The target is an ANTAR domain-containing protein from Micrococcaceae.

Target sequence: MSGNRAVSSTSHTIGGSASALLDLVLDSAGMGSGLDEFLAELADLAAEELSRPERPVSCGITVNLRKQPTAEVGSTGQGSASTLRFPLVLDEENSAVVNLYSPRTDAFSSGDHAYAQQFASDAARALLLALRISRLSDSRDDLAAAMQSRTIIDMAVGAIMAQNRCGRDYAFKILRNTSNNRNMKIRDVAAAVVASIAGDTDVSARFEE

Starting minibinder: AEEELRRKLDAFEAFLDRAEREASTPEDYLLLRFLREERARYEALLGRASPELVREFSVFARLFIRYWRRRMRRRR

Predicted structure:
């Protein structure tokens, strides 16, 4: 059985803004494991940075998200004779473990250890950002709080542009009209639009024309 | 170090401009919004650029360029 898990599938979405215009946005979210895709690229890059023609290296990464470990992304280390592990502290609640594998015994010198540790340190900020984006996609409340000083309206405009394949001005007009029609502040409408991106597992009553 | 970081920041901005034209989903725009903000944070550090900061930004940029291209390949 494949060990792939969609990390975002464990999140619950409260769809208080059940607007039909927003349902289409979530159909393209079949990539609800965007963190897994980022981890795959991180693992590939690590393997590329450390491999040599005479010593192949593969990489697997696990992440603990709020004390819930993910499945290892990338290599599983099957058939390896050498392993090098690096913990990667991201913040108080989240960490990662980077595993490097080689089929050769004694494959990793002290210089390889230092280089791998430097690479992991350099990558930590990128991984932290990927985690923040994943969290915001999964949580409407966290997204609203984090985006107070940011232009949540711009994010909602972008979502509407993608959904309707329209220009920025037209997307903003849709957002404003929705705000007026619902007697809601435009920021609150925008927050609802962005929250619907976090996941819509609602009925298959999606409308297709 | 400062000039090197500035060149990399400019290259990443050019990438972001191209990526914005390719974006099509809300997740795409969310990602690009945060990448622009993070670029701005590195730009604010130009006056304190160090070889370590240049390496960190280089790894950051390479990861997200690769990640973005992976997202685009899955669509077309």
């Amino acid at each position: 059985m494949s060990g792939n898990r969609a990390v975002s599938s464990t999140s619950h979405t409260i769809g208080g803004s059940a607007s039909a215009l927003l349902d289409l946005v979530l159909d393209s979210a079949g990539m609800g494991s965007g963190l897994d895709e980022f981890l795959a690229e991180l693992a590939d890059l690590a393997a590329e940075e450390l491999s040599r023609p005479e010593r192949p290296v593969s990489c697997g990464i696990t992440v603990n998200l709020r004390k819930q470990p993910t499945a290892e992304v990338g290599s599983t280390g099957q058939g390896s004779a050498s392993t090098l592990r690096f913990p990667l502290v991201l913040d108080e609640e989240n960490s990662a473990v980077v595993n490097l594998y080689s089929p050769r015994t004694d494959a990793f010198s002290s210089g390889d250890h230092a280089y791998a540790q430097q690479f992991a340190s350099d990558a930590a900020r990128a991984l932290l950002l990927a985690l923040r984006i994943s969290r915001l996609s999964d949580s409407r409340d966290d997204l609203a709080a984090a985006m107070q000083s940011r232009t949540i309206i711009d994010m909602a405009v972008g979502a509407i542009m993608a959904q309707n394949r329209c220009g920025r001005d037209y997307a903003f007009k849709i957002l404003r009209n929705t705000s007026n029609n619902r007697n809601m502040k435009i920021r609150d409408v925008a927050a609802a639009v962005v929250a619907s991106i976090a996941g819509d597992t609602d009925v298959s009553a999606r409308f297709e024309e | 170090a400062e000039e090197e970081l500035r060149r990399k920041l400019d290259a990443f901005e050019a990438f972001l401009d191209r990526a914005e034209r390719e974006a099509s989903t809300p997740e795409d725009y969310l990602l690009l919004r945060f990448l622009r903000e993070e670029r701005a944070r590195y730009e604010a550090l130009l006056g304190r650029a160090s070889p370590e900061l240049v390496r960190e930004f280089s790894v950051f940029a390479r990861l997200f360029i690769r990640y973005w291209r992976r997202r685009m390949r899955r669509r077309r």

All structures and binding effects described here are computed, not measured.

What happens when the starting binder, the current lead for now, receives R41S and R66Q? The pair is predicted to impair binding severely. Binder R41 originally sits against the like-charged target R125, while binder R66 packs on target E41 and L45 and forms salt bridges with E41 and E48. Neutral glutamine cannot form those bridges, a possible cause, but the mutant has no reliable pose to inspect.

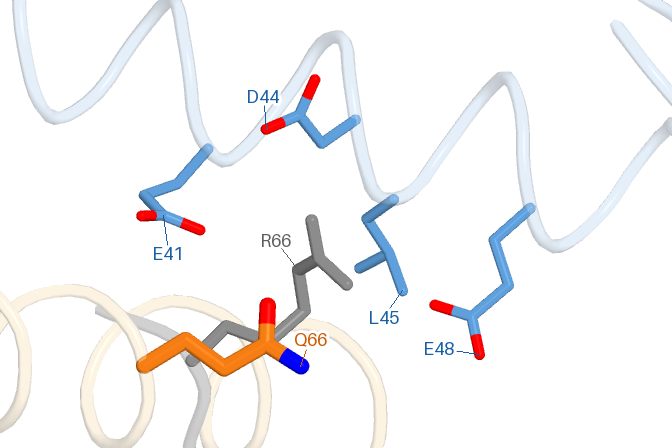
R66Q beside target E41, L45 and E48, with the old side chain gray, the new one orange and target residues blue. Dashes in these pictures mark polar contacts in a single prediction; the text follows the consensus of the predictions, so the two can differ.

How does the binder respond to F60W with Y67H? Predicted binding is greatly impaired. The pose shifts, though binder W60 still lies on target A126 and L129. Binder H67 stays against target E37 and F38 but lacks the tyrosine's hydrogen bond to the backbone of target G34. That loss or the bulkier tryptophan could be responsible.

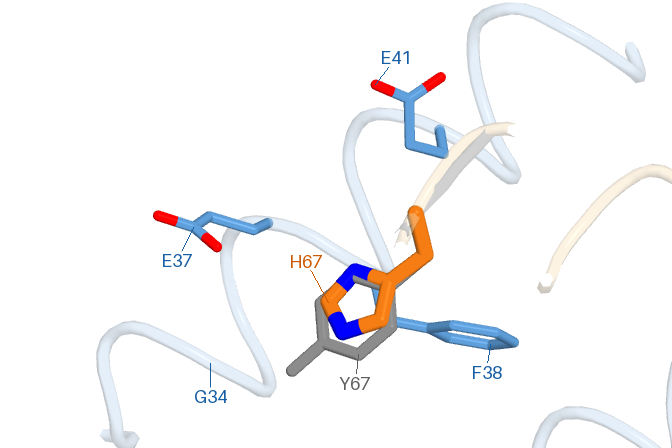
Y67H near target G34, E37 and F38, with the old binder overlaid on the new pose.

What about R41S paired with F15W? Binding is predicted to stay about the same. Binder position 15 makes no lasting target contact either way. In a shifted pose, binder S41 hydrogen-bonds to target R125, which also gains a salt bridge with binder E56. Since R41S is tolerated here, R66Q is the likelier culprit in the first mutant.

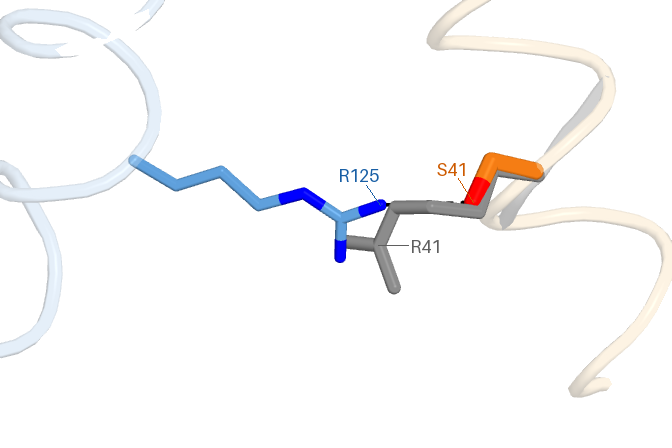
R41S beside target R125, with the old binder overlaid on the new pose.

What do F60V and R62K do? They leave predicted binding essentially unchanged. Binder V60 trades contact with target L129 for R125 and keeps A126, while binder K62 leaves target L45 but preserves the salt bridge to E49. A smaller hydrophobic residue and another positive charge apparently suffice.

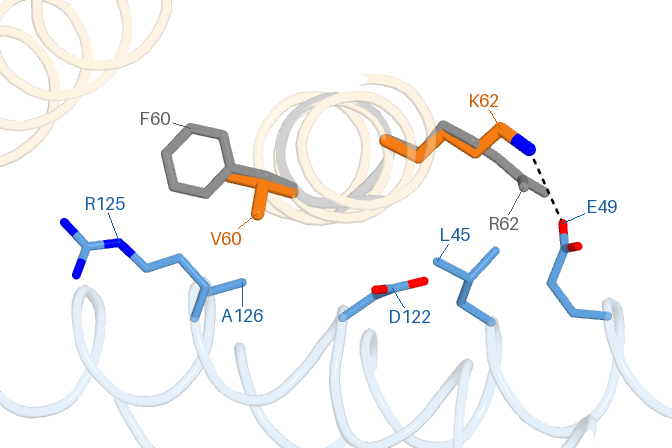
F60V and R62K near target L45, E49, R125 and A126.

How do L63Q and R66E fare? They are predicted to impair binding sharply, and no dependable pose emerges. Binder L63 normally nestles among target F38, L42 and L45, a greasy patch ill-suited to a polar amide. Glutamate at binder position 66 would face the acidic target E41 and E48. Either mismatch might be enough.

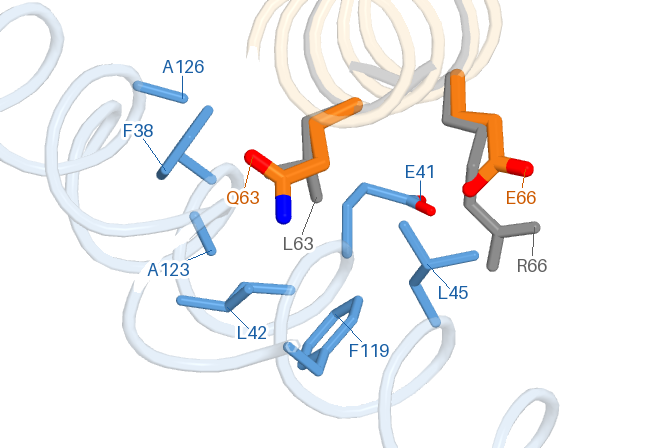
L63Q and R66E placed on the earlier pose, near target F38, E41, L42 and L45.

What follows from F60Y with R70K? This mutant is predicted to impair binding. As the pose shifts, binder Y60 moves from target L129 to R125, and binder K70 keeps its salt bridge to target E41 but leaves E37. Binder R66 also stops packing on target E41. The tolerated valine at binder position 60 left target L129 too, so weaker packing along the acidic patch may matter more.

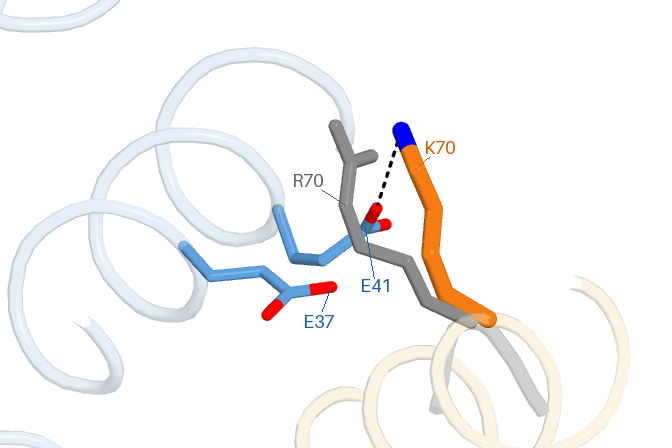
R70K beside target E37 and E41, with the old binder overlaid on the new pose.

And if the binder takes F64L and Y67L? A large impairment of binding is predicted. Binder F64 lies across target F38, A126 and L129, whereas leucine only grazes the first two in a shifted pose. Binder L67 still meets target E37 and F38, but has no hydroxyl to bond with the G34 backbone. Both rings may be needed to fill this surface.

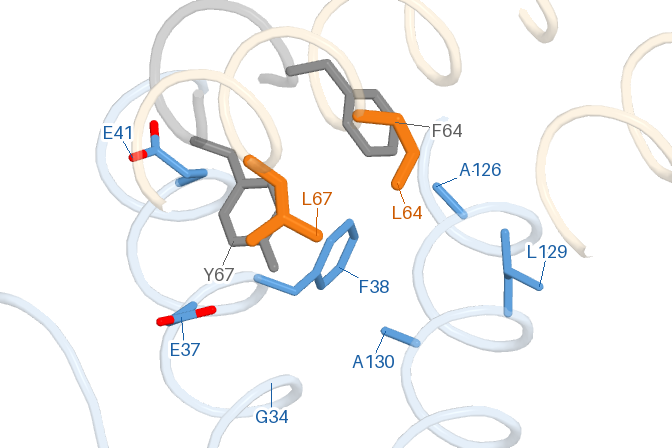
F64L and Y67L near target G34, E37, F38, A126 and L129.

What is the effect of R41Q with R74N? Together they are predicted to improve binding. Binder Q41 replaces a like-charge encounter with target R125 by a hydrogen bond, and binder N74 hydrogen-bonds to target E37 in place of a salt bridge. The pose shifts, bringing binder Y42 and E56 onto target R125. Relief of repulsion may help, but R41S offered similar contacts without a gain, so neither mutation earns sole credit. This mutant becomes the current lead.

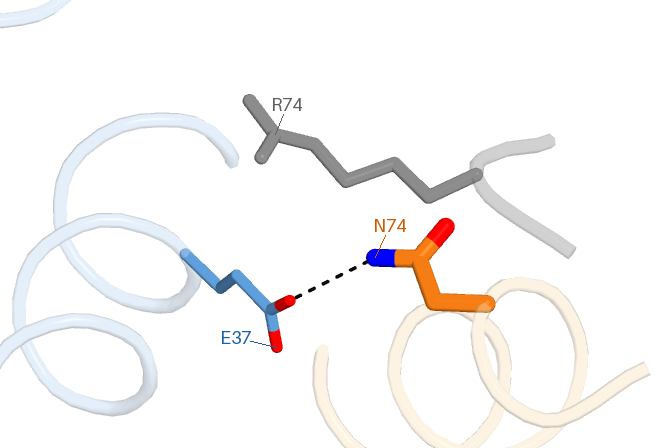
R74N beside target E37.

What comes of adding F34V and V59F? Predicted binding improves. Binder F59 keeps the valine's contacts with target F119, D122 and A123 and also reaches L45, plausibly filling the hydrophobic patch more fully. Binder V34 retains target L129 and I133 but releases L136. Salt bridges form from binder E37 to target R132 and from binder R70 to target D44, while binder E38, Q41 and Y42 lose interactions with target R125. Both mutations are kept in the current lead, though their contributions cannot be separated.

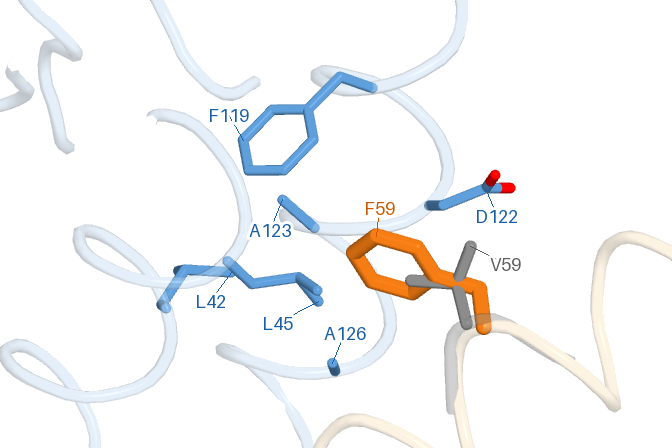
V59F among target L45, F119, D122 and A123.

How does the current lead take E56L and L63I? Little change in binding is predicted. Binder L56 exchanges a salt bridge with target R125 for packing on D122. Binder I63 touches the same target residues as leucine, F38, E41, L42 and L45, suggesting that this site accepts either shape. The current lead stays.

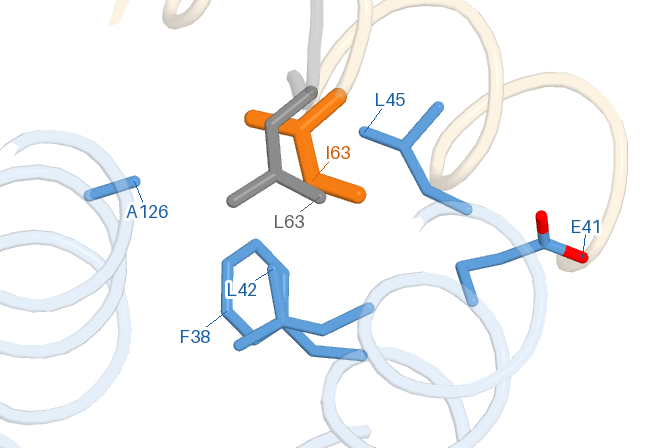
L63I among target F38, E41, L42 and L45.

What about L30D with R71Q? The prediction is that they greatly impair binding. Binder L30, on the second helix, packs against target L136, S137 and L143. Aspartate keeps only L136 of these, and adds a salt bridge to target R140. Binder position 71 merely brushes the target before and after, so a charge amid nonpolar packing is the more likely problem.

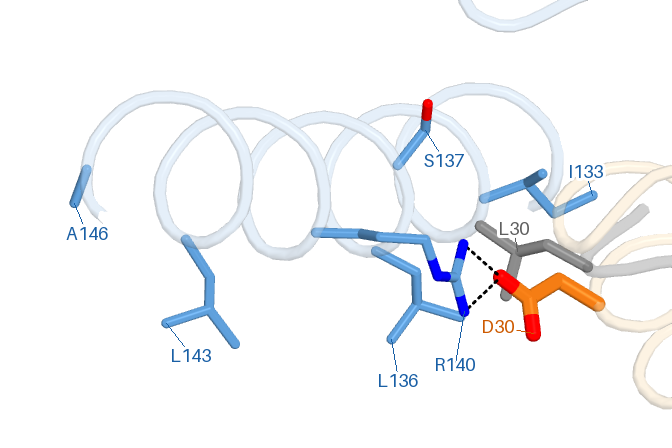
L30D near target L136, S137, R140 and L143.

What do T25S and L45E bring? Predicted binding holds roughly steady. Neither binder position 25, in a loop, nor 45, on the second helix, has a persistent target contact before or after, which probably explains the tolerance. Neither mutation is kept.

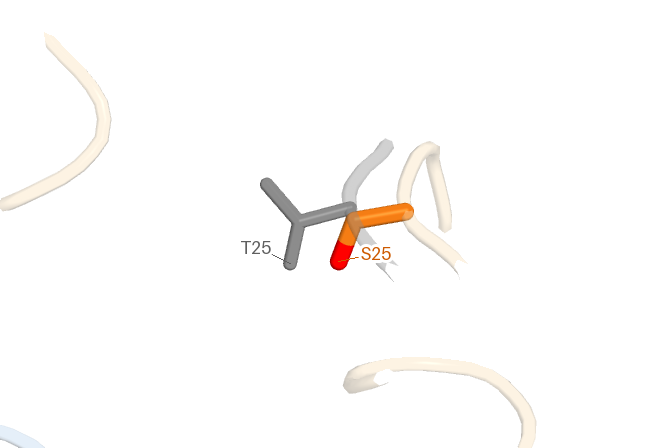
T25S, with no target residue close enough to draw.

What happens with E27Y and L63Q? Binding is predicted to be badly impaired, with no trustworthy pose. In the current lead, binder E27 rests on target A29 and binder L63 sits in the patch around target F38. Both mutants carrying L63Q lose their pose while isoleucine is tolerated, pointing to a need for a nonpolar side chain, although L63Q is never tested alone.

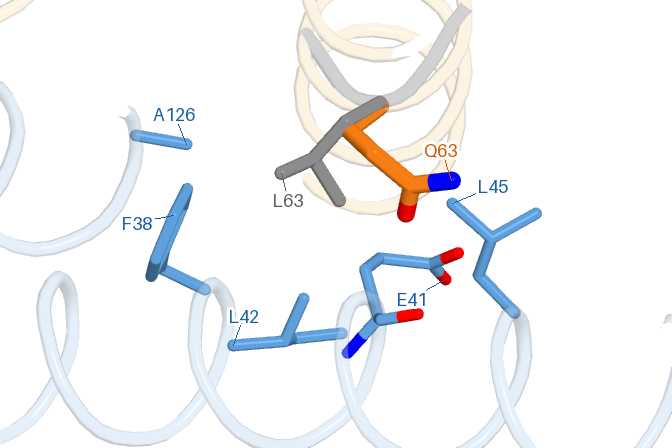
L63Q placed on the earlier pose, among target F38, L42 and L45.

How do L31I and R55G compare with the current lead? They are predicted to make little difference to binding. Binder I31 sits more firmly on target I133 than leucine does, while binder G55 gives up packing on target Q118 and a salt bridge to D122. Either those contacts are dispensable or the gains offset them, and the current lead remains.

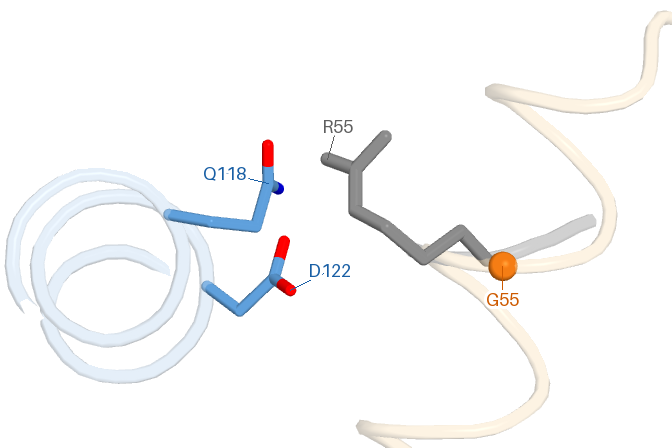
R55G near target Q118 and D122.

What results from E27A with F60A? These mutations are predicted to impair binding. Binder A27 leaves target A29 and only skims M31, and binder A60 loses the phenylalanine's contact with target L129 without finding another. Alanine may be too small at either site.

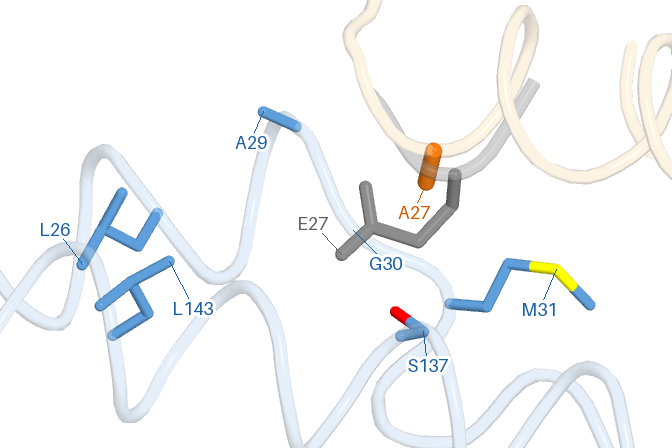
E27A near target A29 and M31.

And L30P with L35F? Predicted binding is strongly impaired. Binder P30 loses the leucine's contacts with target L136, S137 and L143, and proline may also distort the helix. Binder position 35 goes from grazing target L129 to grazing I133. The pose shifts, separating binder F64 from target A126 and breaking the bond from binder Y67 to target G34. As with L30D, lost leucine packing is a plausible cause.

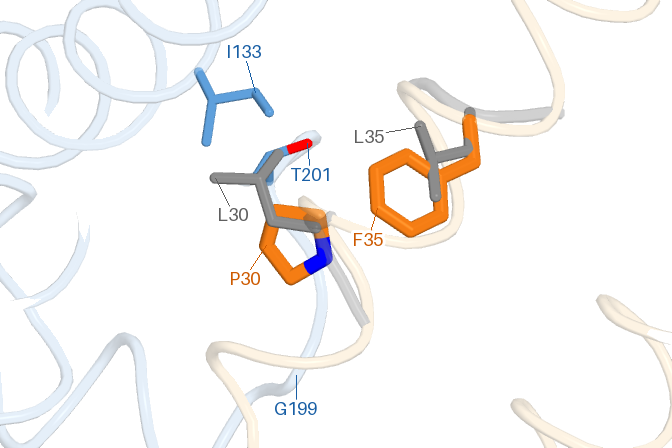
L30P and L35F near target I133, with the old binder overlaid on the new pose.

The best design overall carries F34V, R41Q, V59F and R74N. It is predicted to improve binding over the start, and its modelled interface is confident.

Final sequence: AEEELRRKLDAFEAFLDRAEREASTPEDYLLLRVLREERAQYEALLGRASPELVREFSFFARLFIRYWRRRMRNRR

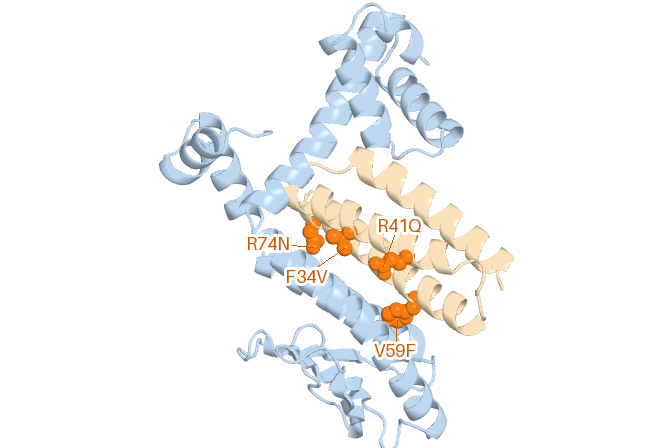
The final complex, with the target pale blue, the binder pale orange and side chains that differ from the start as orange spheres.

The predictions favor a hydrophobic core on the binder's third helix: phenylalanine at 59 against target L45 and F119, leucine or isoleucine at 63 against target F38 and L42, and phenylalanine at 64 across target F38, A126 and L129. Binder Y67 adds ring packing and a hydrogen bond to the target G34 backbone, while phenylalanine or valine appears to suit binder position 60. On the second helix, leucine at 30 and a hydrophobic residue at 34 cover the target surface from L129 to L143.

Around this core, the predictions favor arginine at binder positions 66 and 70, facing target E41, D44 and E48, and a positive charge at 62 for target E49. The best design has neutral amides at binder positions 41 and 74. Since every mutation is tested in a pair, the things to avoid are inferences: polar residues at binder position 63, aspartate or proline at 30, smaller side chains at 64 and 67, and loss of the positive charge at 66.